Interviewer: The target is an Rrf2 family transcriptional regulator from Chloroflexota.

Target sequence: MSLGGRATTRDTRLAVAVHILTLLAQQSEADPLTSERIAGSVNTNPVFIRRILGLLSRAGLVASQPGVGGGWRLRRDAASISLLDVYEAVGAGPLLALHHRMPNPDCLIGRNIQRTLLNYFGEAEAAFKDVLARQTIAQVLETAQEGELSSPA

Starting binder: SNYEEAAWDGVINLMERPISSKELEDLFNRLDALEDPEDRRRMSLTIYAMGQGMTLAEAEAYVAALQ

The two are predicted to dock like this:
Amino acid sequence: MSLGGRATTRDTRLAVAVHILTLLAQQSEADPLTSERIAGSVNTNPVFIRRILGLLSRAGLVASQPGVGGGWRLRRDAASISLLDVYEAVGAGPLLALHHRMPNPDCLIGRNIQRTLLNYFGEAEAAFKDVLARQTIAQVLETAQEGELSSPA
Amino acid sequence: SNYEEAAWDGVINLMERPISSKELEDLFNRLDALEDPEDRRRMSLTIYAMGQGMTLAEAEAYVAALQ
């Protein structure tokens, strides 16, 4: 039995959250994006989009404008939002899971393996977070726009 | 916390099936209205089971039998 969630679930939430924030970074303040418009770009259910937006809102990254003609916009400058901020907003659980149950303590390997793995997993997780911390939503937007240059028409 | 991941797994799988936005929203609203952690755990598992192909009624019965 696994100790944590599945990597694909967390990866999906992170990818969608970054996609949402990049769309919001691109838009003008006069034209807030609705969950439906965002869901169209992501190509997914708008209810799922609203759920992710809720996580981002609780983290202080986005705000809603209520009423007819309302929608969503960034609360912080895109250059100030790191990918690590987004990762923590959508799921702060451990990156790498340990055994579902305590290994057999009567076995030398069994009673020591989790602590040993935590050391290695800690180093891997720190490196993962360091990479995310160095990238911002503004950089993601810039890179995505530059992607057209690799296929000159 | 573990049950929140199960709910996310269920939602992702449900979106591969013919579920309306209204039905999906109703599931989330039911989950959000629950304050008791055990009730929230059961609802999260219900959503997970629905993601595996069960109807709401089947999923509720399945989760009740796990108790």

Designer: Every structure and binding outcome here is computed rather than measured.

Interviewer: The first trial is W8N+N13E+S21M+L31D, in the binder's first two helices, with no reliable starting contacts. Which word fits its predicted binding: stronger or weaker?

Designer: Weaker. Neither version docks convincingly, so contacts cannot explain why. The start remains the working design.

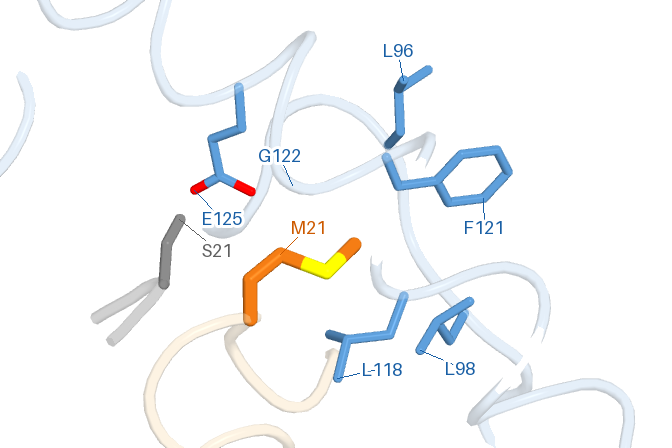
S21M near target L96, L98 and F121, with the old binder overlaid on the new pose, the old side chain gray, the new orange and target residues blue. Throughout, dashed lines are the polar contacts of just the one model drawn; the text follows the consensus of the predictions, so the two can differ.

Interviewer: Should I expect A6E+E25D, in the same helices, to leave binding intact or change it?

Designer: Change it for the worse, by prediction. It adds one acid and shortens another, and the placement stays uncertain.

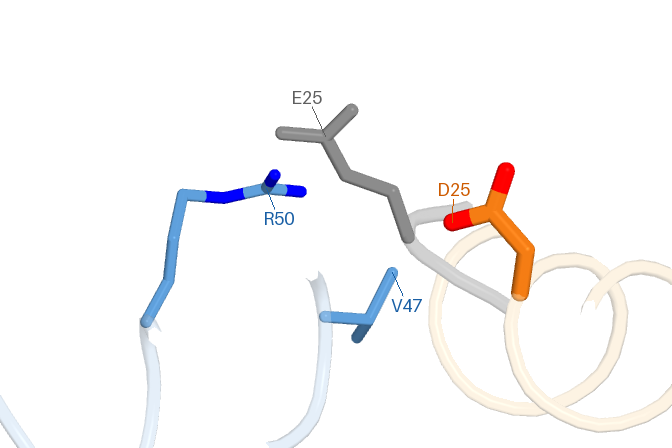
E25D with target V47 and R50.

Interviewer: Explain whether S21D+E25D+F28V+D32P, all in helix 2, gains or loses affinity.

Designer: It loses predicted affinity. Proline may disrupt the helix, but no dependable pose supports an explanation.

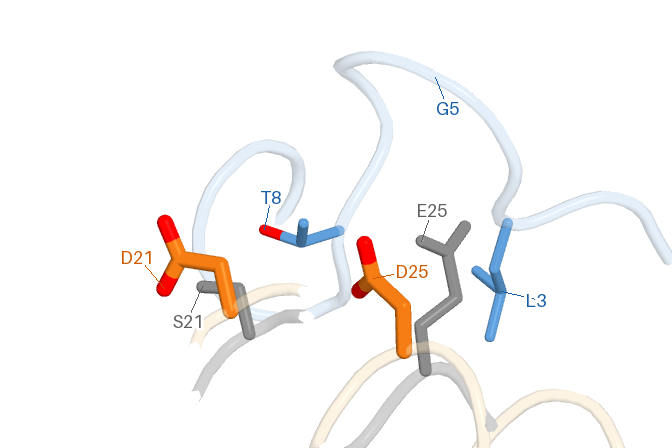
S21D+E25D near target L3, G5 and T8, with the old binder overlaid on the new pose.

Interviewer: What is your best estimate for N13R+F28I, in helices 1 and 2: does it strengthen, weaken or preserve binding?

Designer: Weakens, by this estimate. Adding a positive charge and removing a ring leaves the docking unresolved.

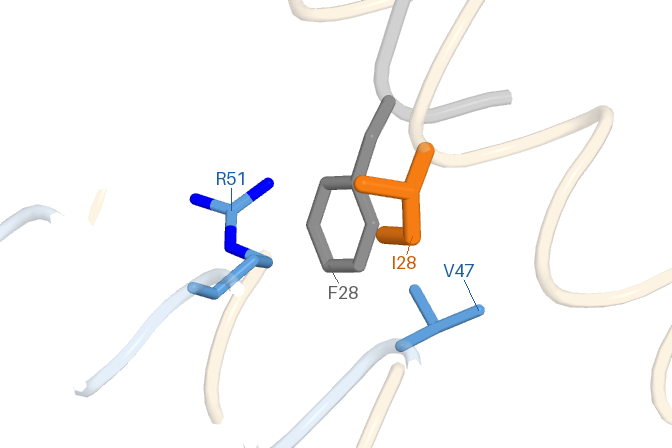
F28I with target V47 and R51.

Interviewer: Is binding lower or higher after E5D+E25D+L31R, in those same helices?

Designer: Lower, as modelled. Arginine in place of leucine might disturb the binder's own packing, but there are no trustworthy contacts to consult.

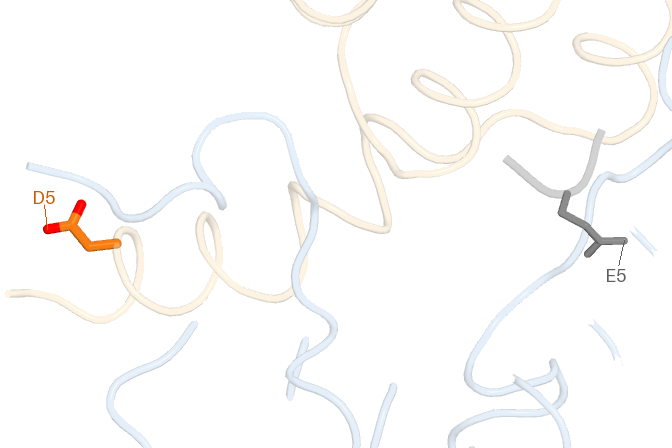
E5D, with the old binder overlaid on the new pose and no target residue close enough to draw.

Interviewer: After E5D+S21V+L31I, does the binder bind more or less avidly?

Designer: Less avidly, the prediction suggests. Valine and isoleucine branch near the backbone, which may suit helix 2 poorly. The pose remains unclear.

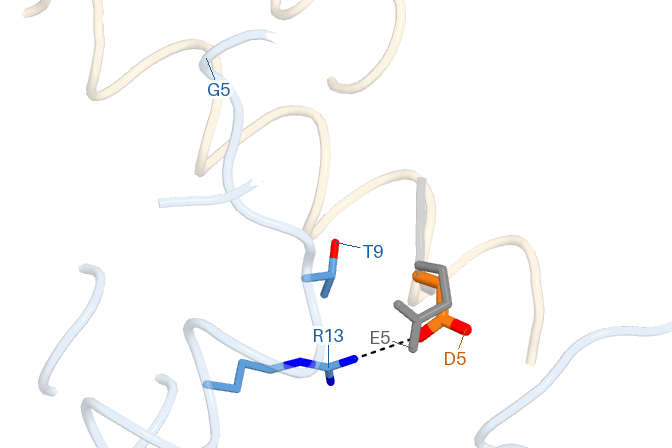
E5D with target G5, T9 and R13.

Interviewer: N2D+D9P+L24V+F28Y spans the opening loop and first two helices. Stronger or weaker?

Designer: Weaker in prediction, again without a settled pose. Proline could strain helix 1. The working design is still the start.

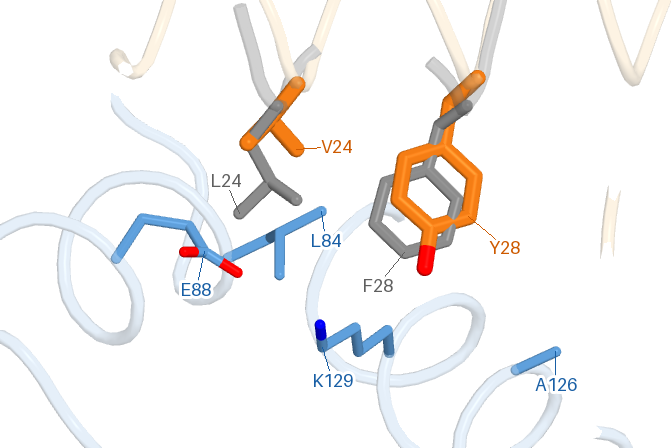
L24V+F28Y near target L84, E88, A126 and K129, with the old binder overlaid on the new pose.

Interviewer: D9S+P18G alters helix 1 and the following loop, where neither old residue has reliable contacts. Should I expect binding to change?

Designer: Yes, for the better, and the prediction now gives a credible pose. Binder S9 only grazes target R10, and G18 has no lasting contact, so direct contacts hardly explain it. A more flexible loop might let the helices settle, but the edits are not separated. Both enter the working design.

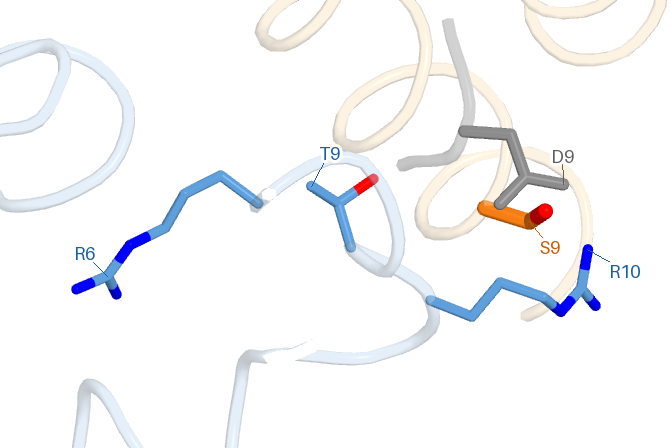
D9S with target R6, T9 and R10.

Interviewer: Next is W8V+S9F+L24Q+F28I. Binder W8 nestles against target R13, F48, R51, I52 and L55, while S9 grazes R10. In helix 2, L24 meets target N45 and V47, and F28 meets V47 and R51. Is affinity gained or lost?

Designer: Predicted affinity falls sharply, and the pose becomes unreliable. Valine probably cannot cover tryptophan's broad, largely hydrophobic patch, though the other edits may share the blame.

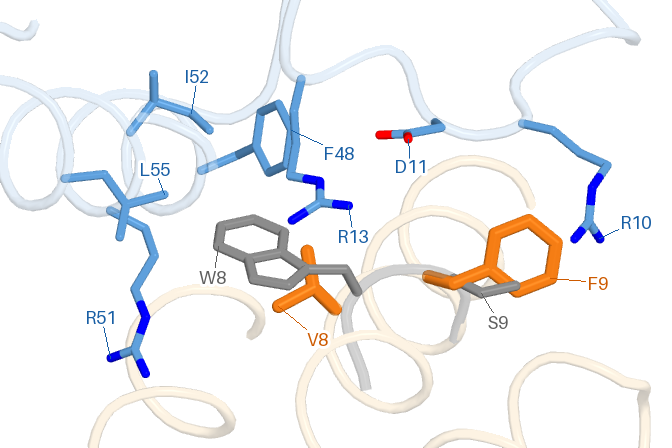
W8V+S9F overlaid on the earlier pose, near target R10, R13, F48, I52 and L55.

Interviewer: In E5M+F28Q, binder E5 starts with a salt bridge to target R13 and a backbone hydrogen bond to G93, but lies near acidic D11. Binder F28 rests against target V47 and R51. Your estimate?

Designer: It greatly weakens binding, by this estimate, with no clear docking left. Losing the ring's packing, the glutamate's polar contacts or both could be responsible.

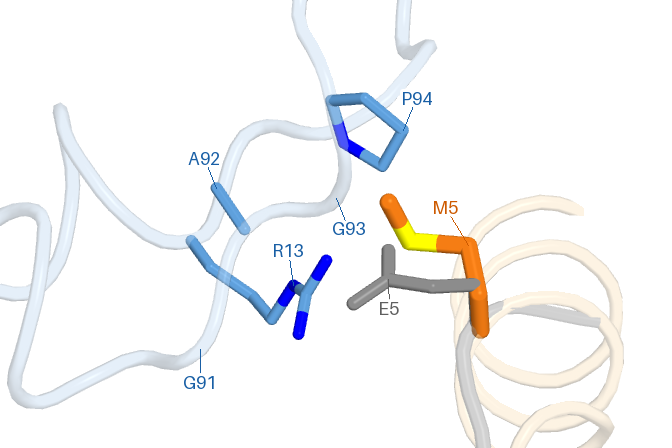
E5M overlaid on the earlier pose, near target R13, G93 and P94.

Interviewer: For I12D+E35T, binder I12 in helix 1 touches target T9 and D11, while loop residue E35 has no steady partner. Is binding lower or higher?

Designer: Neither; the prediction is essentially the same. Binder D12 lies against target R10, D11 and T12, hydrogen bonding to the backbone of the latter two and to T12's side chain. Binder E16 gains a salt bridge with target R10. Repulsion from target D11 may offset these gains. Neither edit is kept.

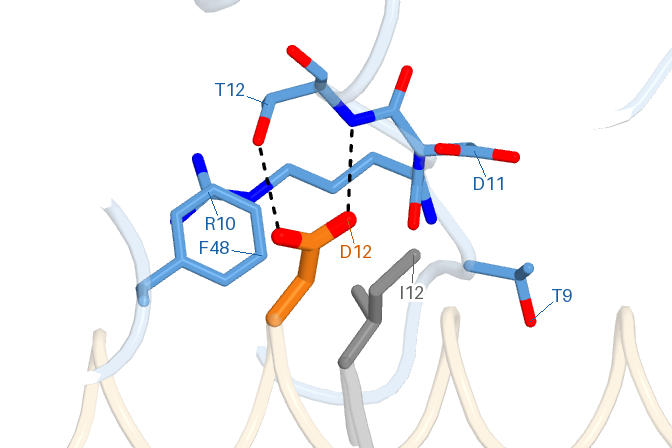
I12D with target T9, R10, D11 and T12.

Interviewer: I12L+D32L replaces that same isoleucine and binder D32, which forms a salt bridge from helix 2 to target R51. Does it bind more or less avidly?

Designer: Far less avidly, as modelled, and without a dependable pose. The lost salt bridge is a plausible cause, although leucine's different shape at position 12 may also matter.

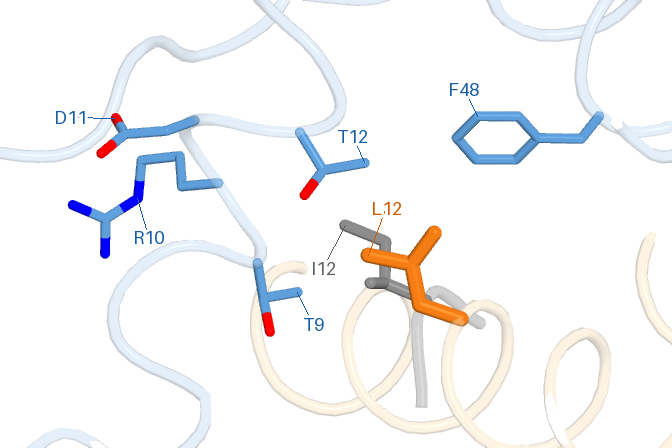
I12L with target T9, D11, T12 and F48.

Interviewer: Consider S21L+F28Y. Binder S21 hydrogen bonds to target N45, and F28 covers target V47 and R51. Stronger or weaker?

Designer: Much weaker in prediction, with the placement in doubt. Leucine cannot make serine's side-chain hydrogen bond, and tyrosine's hydroxyl may fit poorly. Either could explain it.

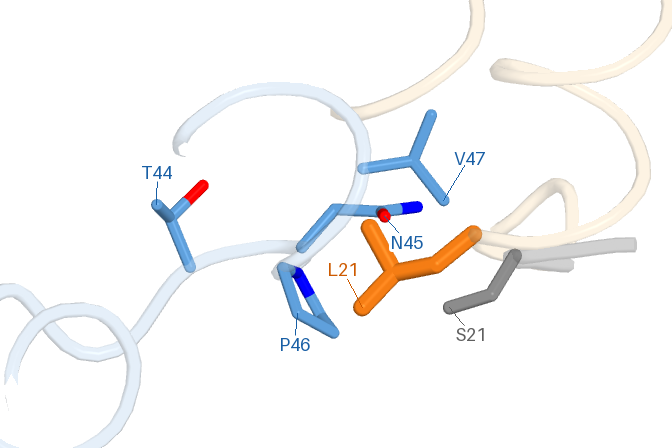
S21L overlaid on the earlier pose, near target T44, N45, P46 and V47.

Interviewer: With E16D+L24K, binder E16 starts out just brushing target R6, and L24 sits against target N45 and V47. Should I expect binding to stay intact?

Designer: No, expect a large change for the worse, with no convincing pose. I suspect charged lysine is a poor neighbour for target V47, but that edit is not isolated.

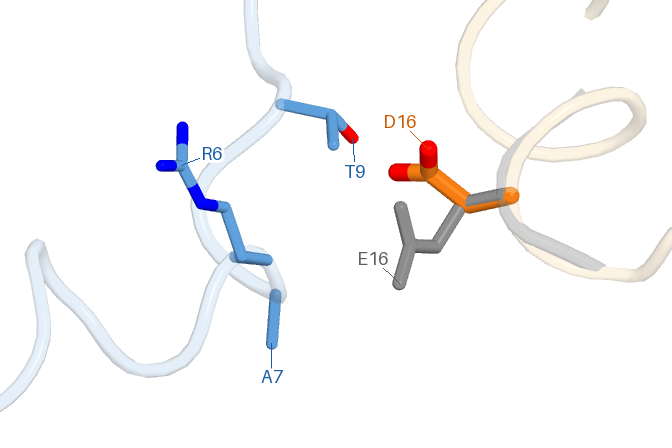
E16D overlaid on the earlier pose, near target R6, A7 and T9.

Interviewer: Now E5R+I12D. Binder E5 contacts target R13 and G93, close to D11, and I12 touches target T9 and D11. Does the variant gain or lose affinity?

Designer: It gains predicted affinity. Binder R5 forms a salt bridge with target D11 and hydrogen bonds to the backbone of A92, G93 and P94. Binder D12 hydrogen bonds to target T12, while S9 and N13 reach the backbone of target T8. Since I12D made little difference alongside E35T, replacing repulsion with attraction at position 5 probably helps, perhaps jointly with D12. Both edits are kept.

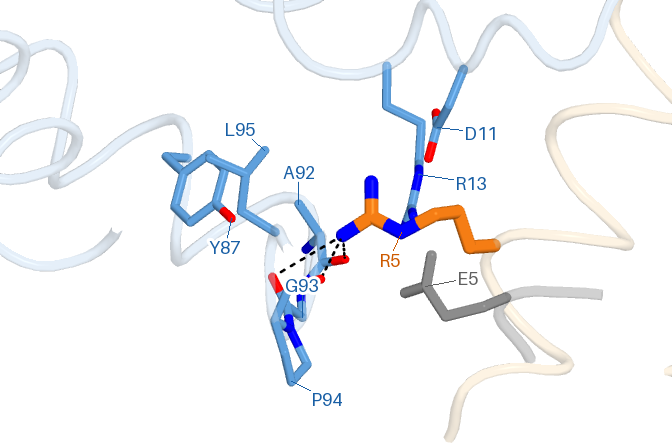
E5R with target D11, R13, A92, G93 and P94.

Interviewer: In E4S+S9E+E16H, binder loop residue E4 starts with a salt bridge to target R13. Binder S9 contacts target T8 and T9, and E16 now has no steady partner. Lower or higher?

Designer: Higher, by prediction. Binder S4 and H16 make no lasting contacts, and E9 only skims target T9, R10 and D11. Elsewhere, binder N2 gains contacts with target L55 and the V90 backbone, and Y3 hydrogen bonds to target R51. Some contacts go, including binder W8's with target R51. The opening loop may be seating better, though no single edit can take credit. All three join the working design.

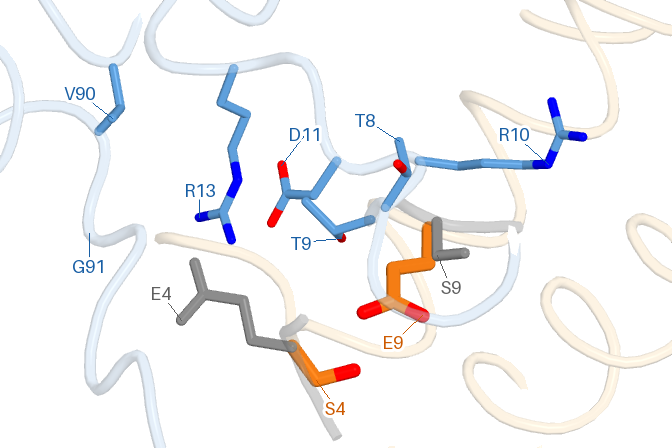
E4S+S9E with target T9, R10, D11, R13 and V90.

Interviewer: A6E+R17D+Y48R+T55S changes two positions in helix 1, one in helix 3 and one in a loop, none in steady contact with the target. Your best estimate?

Designer: It strengthens binding, by this estimate. Binder D17 forms a salt bridge with target R6, while the other three still lack partners. That charge reversal is the visible candidate, but indirect effects from the others remain possible. All four are kept.

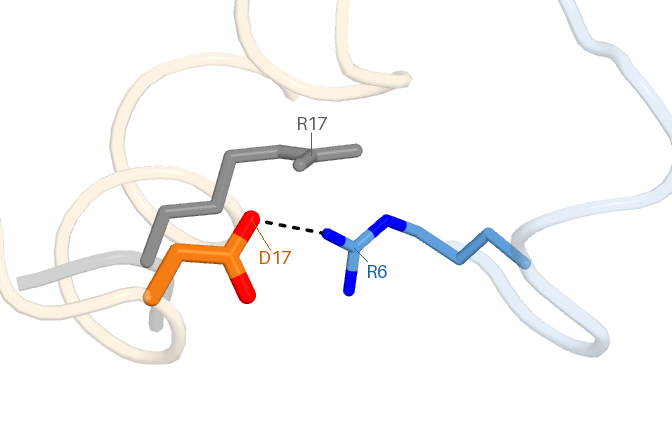
R17D with target R6.

Interviewer: For M15I+E25V+N29T, binder M15 leans on target N45 and F48, E25 touches target V47, and N29 hydrogen bonds to target R51. More or less avid binding?

Designer: Far less avid, as computed. Binder I15 and V25 keep the same partners and W8 regains target R51, but T29 loses its contact. The missing hydrogen bond may matter, as may putting three beta-branched residues into helices. These edits are dropped.

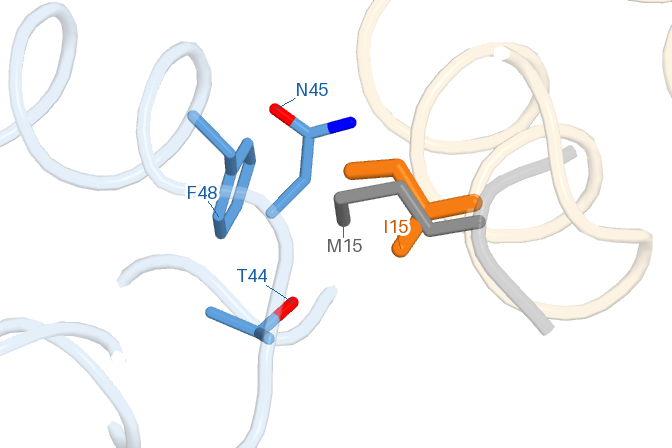
M15I with target T44, N45 and F48.

Interviewer: Which design comes out best overall?

Designer: The one carrying E4S+E5R+A6E+D9E+I12D+E16H+R17D+P18G+Y48R+T55S. It is predicted to bind far better than the start, with a confidently modelled interface.

Final sequence: SNYSREAWEGVDNLMHDGISSKELEDLFNRLDALEDPEDRRRMSLTIRAMGQGMSLAEAEAYVAALQ

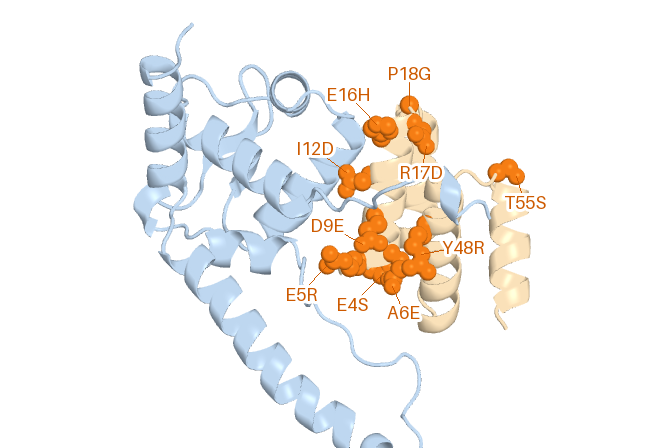
The whole final complex, with the target pale blue, the binder pale orange and side chains that differ from the start as orange spheres.

Interviewer: What does this target want from a binder?

Designer: The predictions favor a hydrophobic centre: binder W8 against target F48, I52 and L55, binder V11 and M15 against F48, and binder L24 and F28 against V47. Around it they favor polar partners, with binder S21 hydrogen bonding to target N45, and binder Y3, N29 and acidic D32 engaging target R51.

For the target's loops, they favor aspartate at binder position 12 to bond with T12, an acid at 17 facing R6, and arginine at 5. In the final model that arginine holds the target's A92 backbone but sits near R13 and no longer pairs with D11. Glycine at binder position 18 arrived with the first credible pose, though not alone.

They disfavor combinations that shrink binder W8, replace F28, make L24 polar or charged, or remove the polar contacts at 21, 29 and 32. Those edits all came in groups, so each individual warning is an inference.